# A nanobody against a TfoX/Sxy family protein

The starting design is a nanobody (VHH) that lies across several strands and loops of its target, a TfoX/Sxy family protein from the Terrabacteria group, possibly a single domain of it. Every structure and binding outcome here is an in silico prediction, not a measurement.

Target: MAYDELLAKRVQKTLAACGLEFIERKMFGGIAFMLNGNMCCGIIQDELVLRVGRETAREMIQDDHIRTMDFTGRPMHGFVMVEAEALMNNNSLFEWLEPAISFASSLPPK

Starting nanobody: QVKLEESGGGLVQAGGSLRLSCAASGRITDNYLIGWFRQTPGKERELVAAIAWGTGVTHYADSVKGRFTISRDNAKSTVYLQMNSLKPEDTAVYYCAALDAASWDQYWGPGTQVTVSS

Modelled complex:
């Protein structure tokens, strides 16, 4: 497994443009972007993973291009995956990341 | 918090078999992925196989499909890698690894050497 490195660069640039300090962690073919020790977002293959919390996730999965994350073989509530097709639209990457940035920023630092 | 210890490595002739074990201690929850990576000198670690702790769902690198089998024994907190039809190119240090998929906390074992002679 591998993750889309061009998408990873887009995420890096977007987080940096927001003035955010983040740490990258790679494992099992994916990459995660950590804000203050808390997972914010990540990439598995060509899909964007967003940690947005249960309430926001429930709202977001009404979009056909967004589903509950099931990386472990079962639903991980509070996490969503955005299909590559949706990421190719004209929307800025920040608009996709904003709910995840907000959620991670609301958590105590680790 | 999670500690991993590999065993079962060694020297084997091409075409032979080995079984690696990874004993995990500490809190392992259903959000964990556990698996095996391997590394040859001068190269990055590469994923070999992974298993979801909670569901038993597996994933394999293309280079080992059909030859290697990953499995788990939840009661013993152990993950196994059965390696059959070994080739010299399978020679590497094999590392057990664990990931808490919710927190992205990562844990690594010290590694075990597998050497496949021709």
């Amino acid at each position: 497994m591998a993750y889309d490195e061009l998408l990873a660069k887009r995420v890096q640039k977007t987080l940096a443009a927001c003035g955010l300090e983040f740490i990258e962690r790679k494992m099992f073919g994916g990459i995660a972007f950590m804000l203050n020790g808390n997972m914010c977002c990540g990439i598995i293959q060509d899909e964007l993973v967003l940690r947005v919390g249960r309430e926001t996730a429930r709202e977001m999965i009404q979009d056909d291009h967004i589903r509950t994350m099931d990386f472990t073989g079962r639903p991980m509530h509070g996490f969503v995956m955005v299909e590559a097709e949706a990421l190719m639209n004209n929307n800025s990457l920040f608009e996709w990341l904003e709910p995840a940035i907000s959620f991670a920023s609301s958590l105590p630092p680790k | 918090q999670v500690k991993l210890e590999e065993s079962g490595g060694g020297l084997v002739q091409a075409g032979g078999s080995l079984r690696l074990s990874c004993a995990a201690s500490g809190r392992i929850t259903d959000n964990y992925l556990i698996g095996w990576f391997r590394q040859t000198p001068g190269k990055e670690r590469e994923l070999v196989a992974a298993i979801a702790w909670g569901t038993g769902v597996t994933h394999y690198a293309d280079s080992v499909k059909g030859r290697f089998t990953i499995s788990r024994d939840n009661a013993k907190s152990t993950v196994y890698l059965q390696m059959n039809s070994l080739k010299p190119e399978d020679t590497a240090v094999y590392y057990c690894a664990a990931l808490d998929a919710a927190s992205w906390d990562q844990y690594w074992g010290p590694g075990t050497q597998v050497t496949v002679s021709s």

Numbering is sequential along each chain, not by an antibody scheme. The binder's Leu33, Phe37, Leu47, Ala50 and Leu99 gather around target Phe28. CDR2 meets the target loop running from Thr72 to Arg74, while Trp104 of CDR3 rests against target Ala32, Met39 and Phe71.

Swaps are always in the binder. Each mutant is built on and compared with the template, the best design so far.

## CDR3 and the neighbouring loops

Ala101Lys + Asp105Val + Gln106Ser has much lower predicted affinity, and no reliable pose emerges. In the template, Ala101 touches target Met76 and Gln106 touches target Met27, while Asp105 has no steady partner. A charge beside methionine may be unwelcome, but the three swaps cannot be separated.

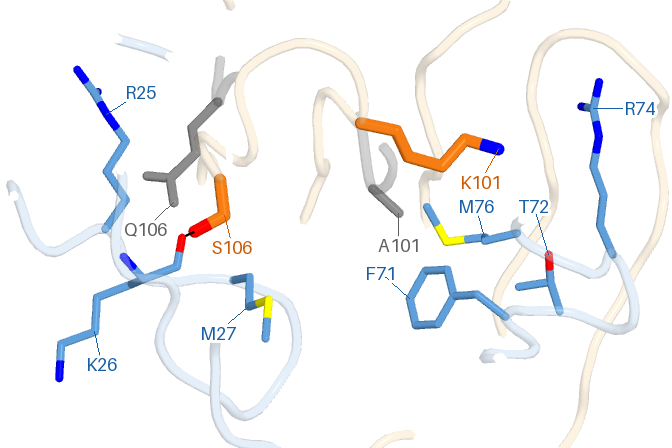
Ala101Lys and Gln106Ser near target Met27 and Met76, with old side chains gray, new ones orange and target residues blue. Dashes in these pictures mark polar contacts in a single prediction; a bond that most other predictions lack is treated as absent in the text.

With Val57Arg, predicted affinity is essentially unchanged. This CDR2 valine only grazes target Gly73. Arginine reaches Asp70 and Phe71 as well, but just as lightly, and the template stays.

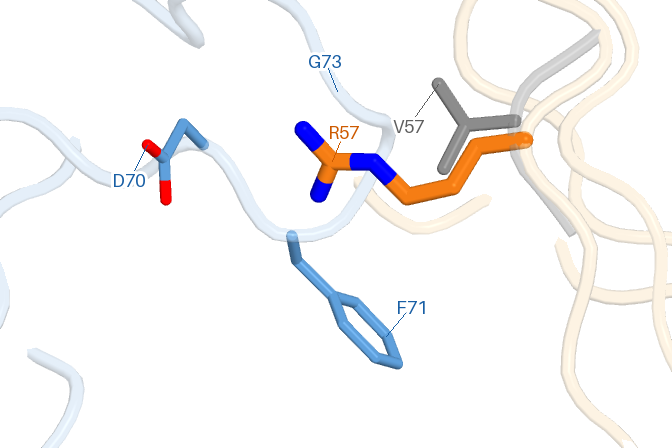
Val57Arg beside target Asp70, Phe71 and Gly73.

Ala102Arg also leaves predicted affinity about level. Alanine brushes target Phe79, whereas arginine sits near the like charge of target Arg54. Binder Trp104 and Gln106 pick up contacts with target Arg25, perhaps offsetting the repulsion. The swap is not kept.

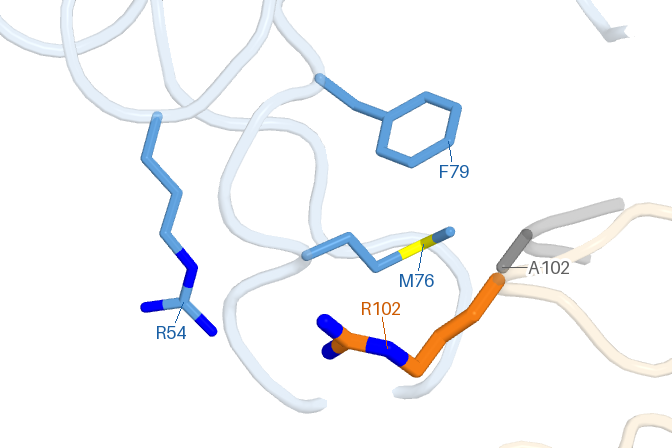
Ala102Arg with target Arg54, Met76 and Phe79.

Predicted affinity is far lower for Asp30Tyr + Ile34Gly + Ala97Ile, which cannot be placed with confidence. The original residues hardly meet the target: Asp30 skims Arg74, and the other two skim the area around Phe28. Lost contacts explain little, so the swaps at 34 and 97 may instead disturb the nanobody's own core.

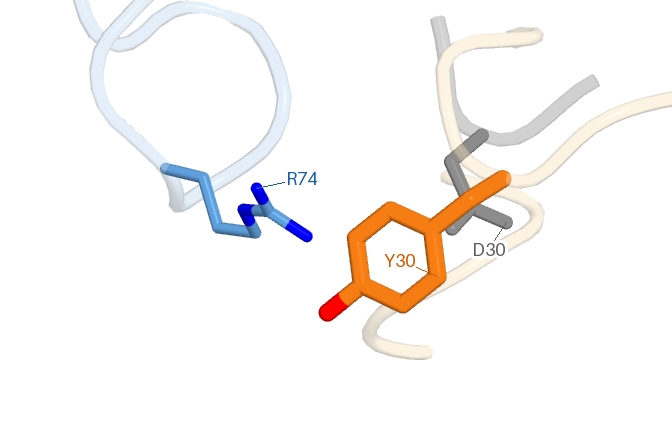
Asp30Tyr near target Arg74.

## The CDR2 tip

Thr55Ala gives much higher predicted affinity and becomes the template. Threonine hydrogen-bonds to the backbone of target Thr72 and leans on Gly73 and Arg74; alanine keeps only the Gly73 contact. In CDR3, however, Ala102 now settles on target Phe79, and Trp104 on Gly30 and Ile31. The smaller side chain seems to let the whole binder seat better, which outweighs the lost hydrogen bond.

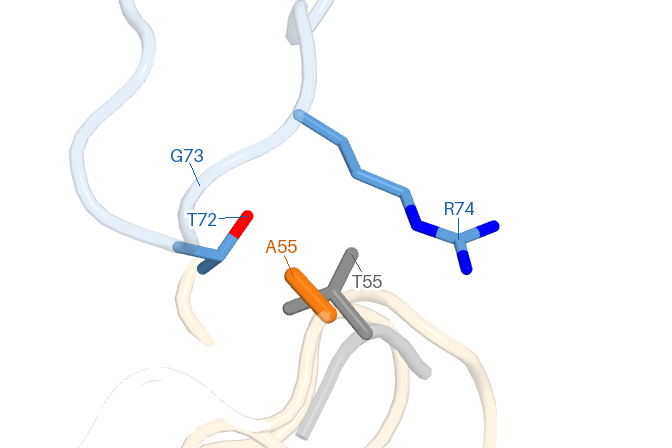
Thr55Ala against target Thr72, Gly73 and Arg74.

## CDR3 and the target's strands

For Ala102Phe + Ser103Asp + Gln106Asp, predicted affinity is far lower. Phe102 lies on target Met76 rather than Phe79. Asp103, replacing a loosely engaged serine, forms a salt bridge with target Lys110, and Asp106 trades a hydrogen bond to the target's Lys26 backbone for a salt bridge with Arg25. Binder Trp104 gains a backbone hydrogen bond to Arg25 but leaves Gly30 and Ile31, and binder Gly54 loses its bond to Arg74. The new charge pairs apparently cannot repay the poorer fit.

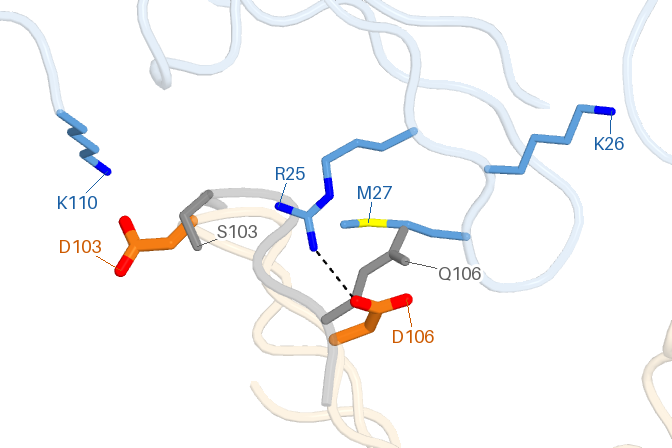
Gln106Asp and Ser103Asp with target Arg25, Lys26, Met27 and Lys110.

Gly54Trp + Ala101Met + Trp104Ser has sharply lower predicted affinity and no dependable pose. The template's Trp104 covers target Gly30, Ile31, Ala32, Met34 and Met39, a nonpolar surface that serine could not fill. That is a likely cause, though the mutant also adds bulk at Gly54, whose backbone bonds to target Arg74, and at Ala101, beside target Met76.

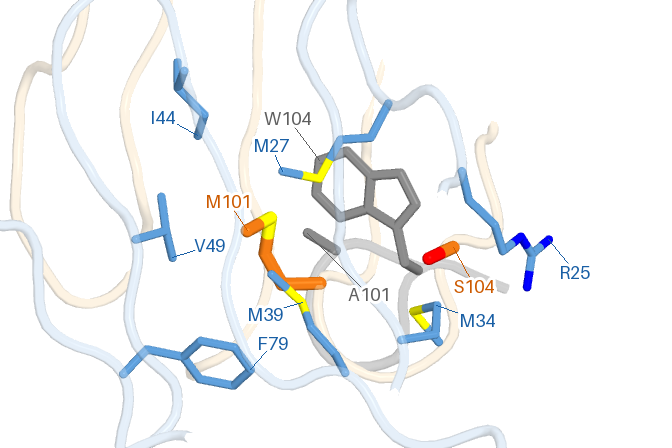
Trp104Ser and Ala101Met among target Arg25, Met27, Met34, Met39 and Ile44.

Predicted affinity is again much lower with Ile34Leu + Leu99Ala + Ser103Gly, and the binding mode is uncertain. Of the three original residues, only Leu99 presses firmly on the target, at Met27 and Phe28. Alanine may leave a gap there, and glycine at 103 may loosen CDR3.

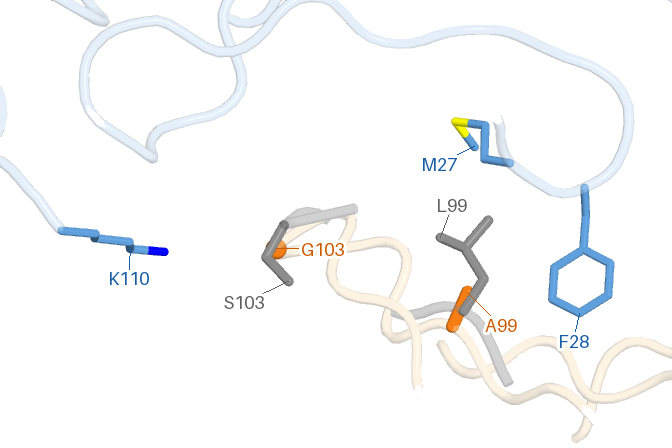
Leu99Ala and Ser103Gly with target Met27, Phe28 and Lys110.

Val57Arg + Leu99Phe + Ala101Phe yields higher predicted affinity, and all three swaps pass into the template. Arg57 now hydrogen-bonds to the backbone of target Phe71, and Phe99 keeps leucine's partners. Where Ala101 reached only target Met76, Phe101 also meets Met27, Phe28, Ile44, Met69, Phe71 and Thr72. Binder Trp104 shifts from Arg25 toward Met27 and Ile44. Filling this hydrophobic pocket plausibly helps, although the mutant isolates no single swap.

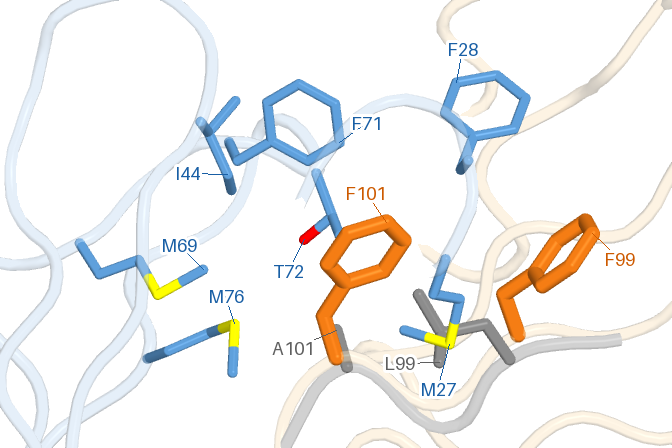
Ala101Phe and Leu99Phe among target Met27, Phe28, Ile44, Met69, Phe71 and Met76.

## The polar rim

On this template, Ala102Arg alone makes predicted affinity much lower. Alanine's contact with target Phe79 goes, and arginine finds no lasting partner. Next door, binder Phe101 slips off target Ile44. A swap that was neutral earlier may now be unsettling the filled pocket.

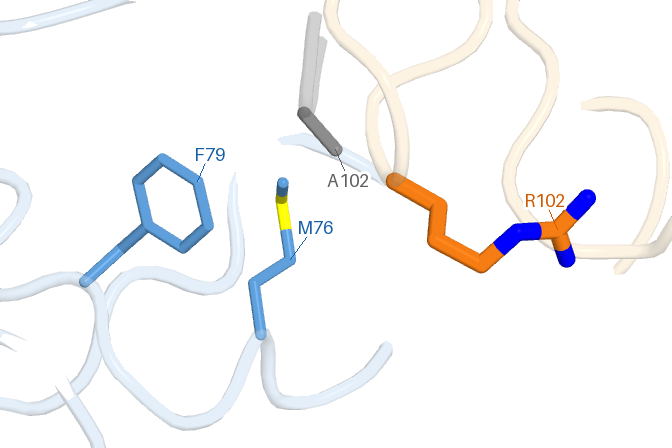
Ala102Arg near target Met76 and Phe79.

Asp30Ser + Ser103Thr + Asp105Glu has lower predicted affinity. Ser30 keeps a backbone hydrogen bond to target Thr72 but lacks aspartate's salt bridge with Arg74. Thr103 adds a backbone bond to target Arg25, and Glu105 preserves the salt bridge to that residue. Binder Leu33 and Ala102 also lose their hold on target Thr72 and Phe79, so the cost may be spread over several sites.

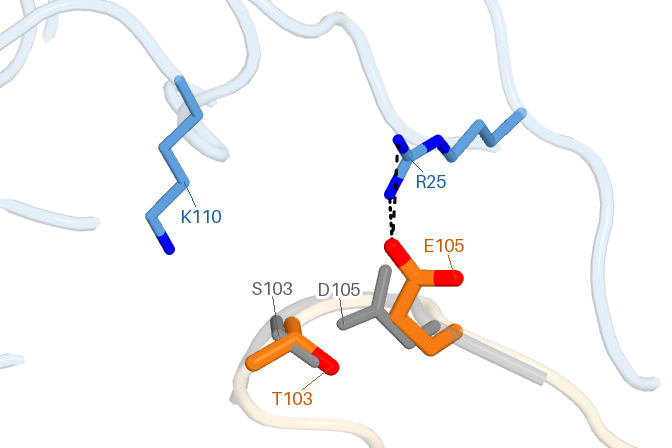
Ser103Thr and Asp105Glu with target Arg25 and Lys110.

Ala52Gly + Gly54Leu + Asp105Glu brings far lower predicted affinity. Position 52 stays marginal, but Leu54 leans on target Arg74 in place of glycine's backbone hydrogen bond, and Glu105 loses the salt bridge with target Arg25. Binder Asn31 and His59 also come away from target Met76 and Phe28. Because glutamate held its bridge in the previous mutant, the CDR2 swaps may be shifting the pose.

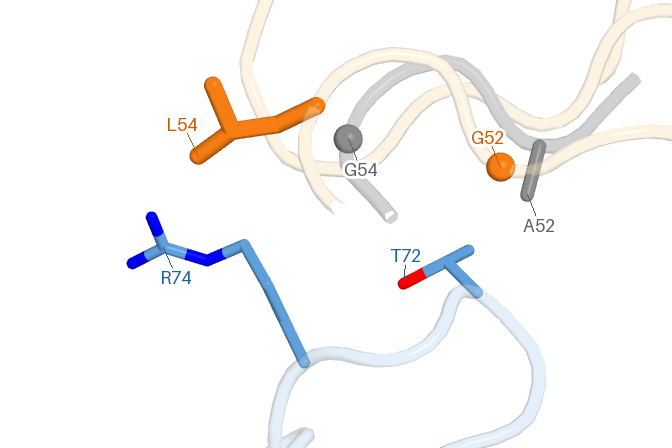
Gly54Leu and Ala52Gly beside target Thr72 and Arg74.

With Gly56Asp + Ala102Arg + Ser103Asp, predicted affinity is higher, and this mutant takes over as template. Position 56 has no stable contact before or after. Arg102 retains alanine's contact with target Phe79 despite the nearby positive charge of Arg51. Asp103 gains a salt bridge with target Lys110 and a backbone hydrogen bond to Arg25. Binder Arg57 adds a bond to the target's Asp70 backbone, while binder Asp30 loses its salt bridge. Since Ala102Arg alone was costly on the same template, one or both aspartates must compensate, perhaps by anchoring the loop or balancing charge.

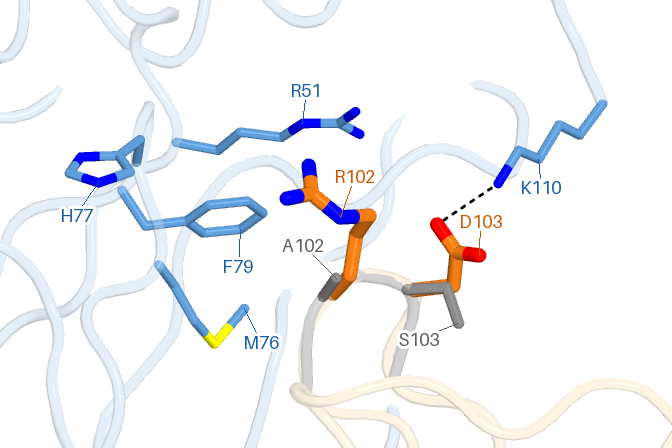
Ala102Arg and Ser103Asp with target Arg51, Phe79 and Lys110.

## The pocket and the Trp104 site

Arg57Tyr + Phe101Val + Gln106Asp shows much lower predicted affinity. Tyr57 rests on target Thr72 without arginine's hydrogen bonds to the Asp70 and Phe71 backbone. Val101 reaches only Phe71 and Met76 in the target's pocket. Asp106 again exchanges the Lys26 backbone bond for a salt bridge with Arg25. Any of these losses could contribute.

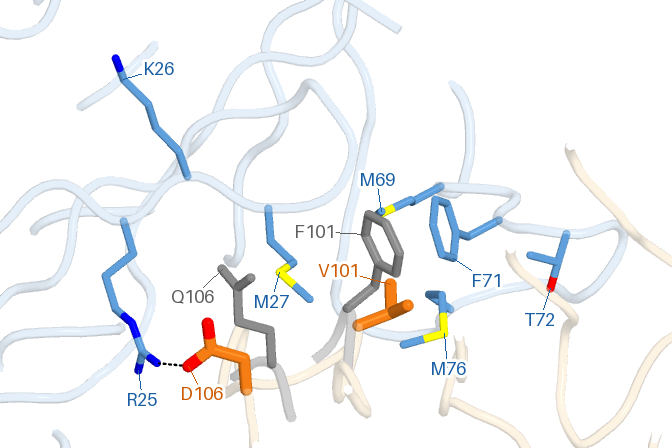
Phe101Val and Gln106Asp with target Arg25, Lys26, Met27, Phe71 and Met76.

Predicted affinity is far lower for Asp30Glu + Ala52Thr + Trp104Val, which has no convincing pose. Asp30 and Ala52 only skim the target loop around Thr72, whereas Trp104 spans the strand surface from Met27 to Ile44. Shrinking the tryptophan is the likeliest cause, though it is not tested alone.

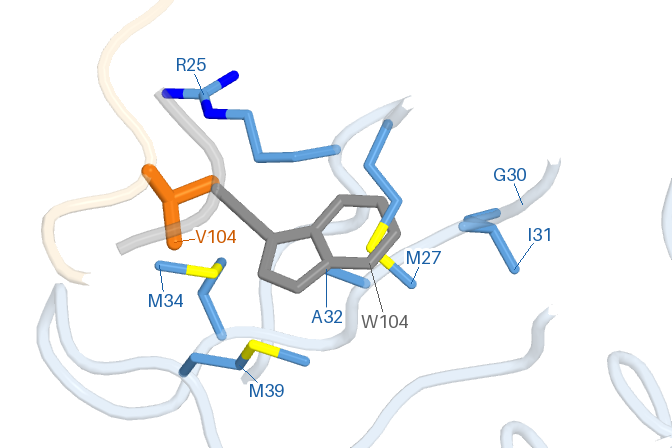
Trp104Val against target Met27, Gly30, Ile31, Ala32, Met34 and Met39.

Phe101Ile by itself gives much lower predicted affinity. Isoleucine still touches target Met27, Phe71 and Met76, but no longer Phe28, Ile44, Met69 or Thr72. Binder Asn31, His59 and Trp104 also lose contacts. Hydrophobicity alone seems insufficient, and the pocket appears to need the breadth of a ring.

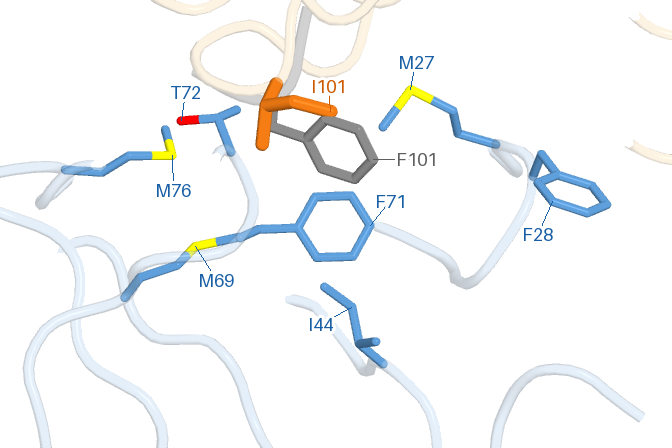
Phe101Ile among target Met27, Phe28, Ile44, Met69, Phe71 and Met76.

## The whole interface

The best design carries Thr55Ala + Gly56Asp + Val57Arg + Leu99Phe + Ala101Phe + Ala102Arg + Ser103Asp. Its predicted affinity is far higher than that of the starting nanobody, and its interface is modelled with confidence.

Final nanobody: QVKLEESGGGLVQAGGSLRLSCAASGRITDNYLIGWFRQTPGKERELVAAIAWGADRTHYADSVKGRFTISRDNAKSTVYLQMNSLKPEDTAVYYCAAFDFRDWDQYWGPGTQVTVSS

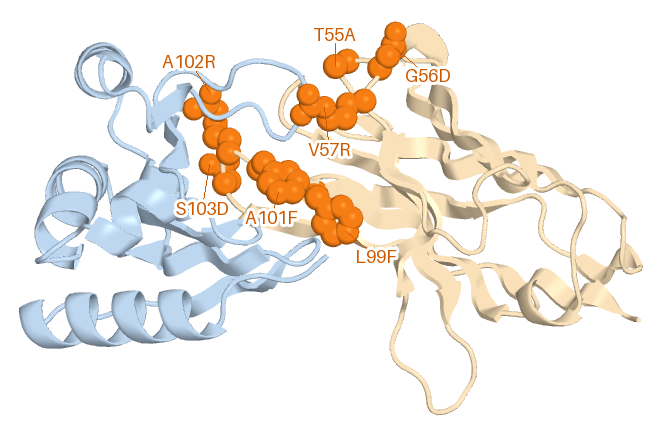
The final complex, with the target pale blue, the binder pale orange and side chains that differ from the start as orange spheres.

The predictions favor a large hydrophobic centre. Binder Phe101 fills the pocket lined by target Met27, Phe28, Ile44, Met69, Phe71 and Met76, and Trp104 covers the strands around Ala32 and Met39. Binder Phe99, Leu33, Phe37, Leu47, Ala50 and His59 enclose target Phe28.

In CDR2, they favor small residues at the tip, Gly54 and Ala55, with Arg57 bonding to the target backbone. At the rim, the preferred design pairs binder Asp103 with target Lys110, Asp105 with Arg25, and Gln106 with the Lys26 backbone, though none of these is tested singly. Arg102 depends on its surroundings and comes with a gain only alongside Asp56 and Asp103.

The changes to avoid are shrinking Phe101 and, on evidence from combined swaps, shrinking position 99 or 104, enlarging Gly54, or replacing Gln106. Added salt bridges do not raise predicted affinity in mutants that also loosen the hydrophobic centre.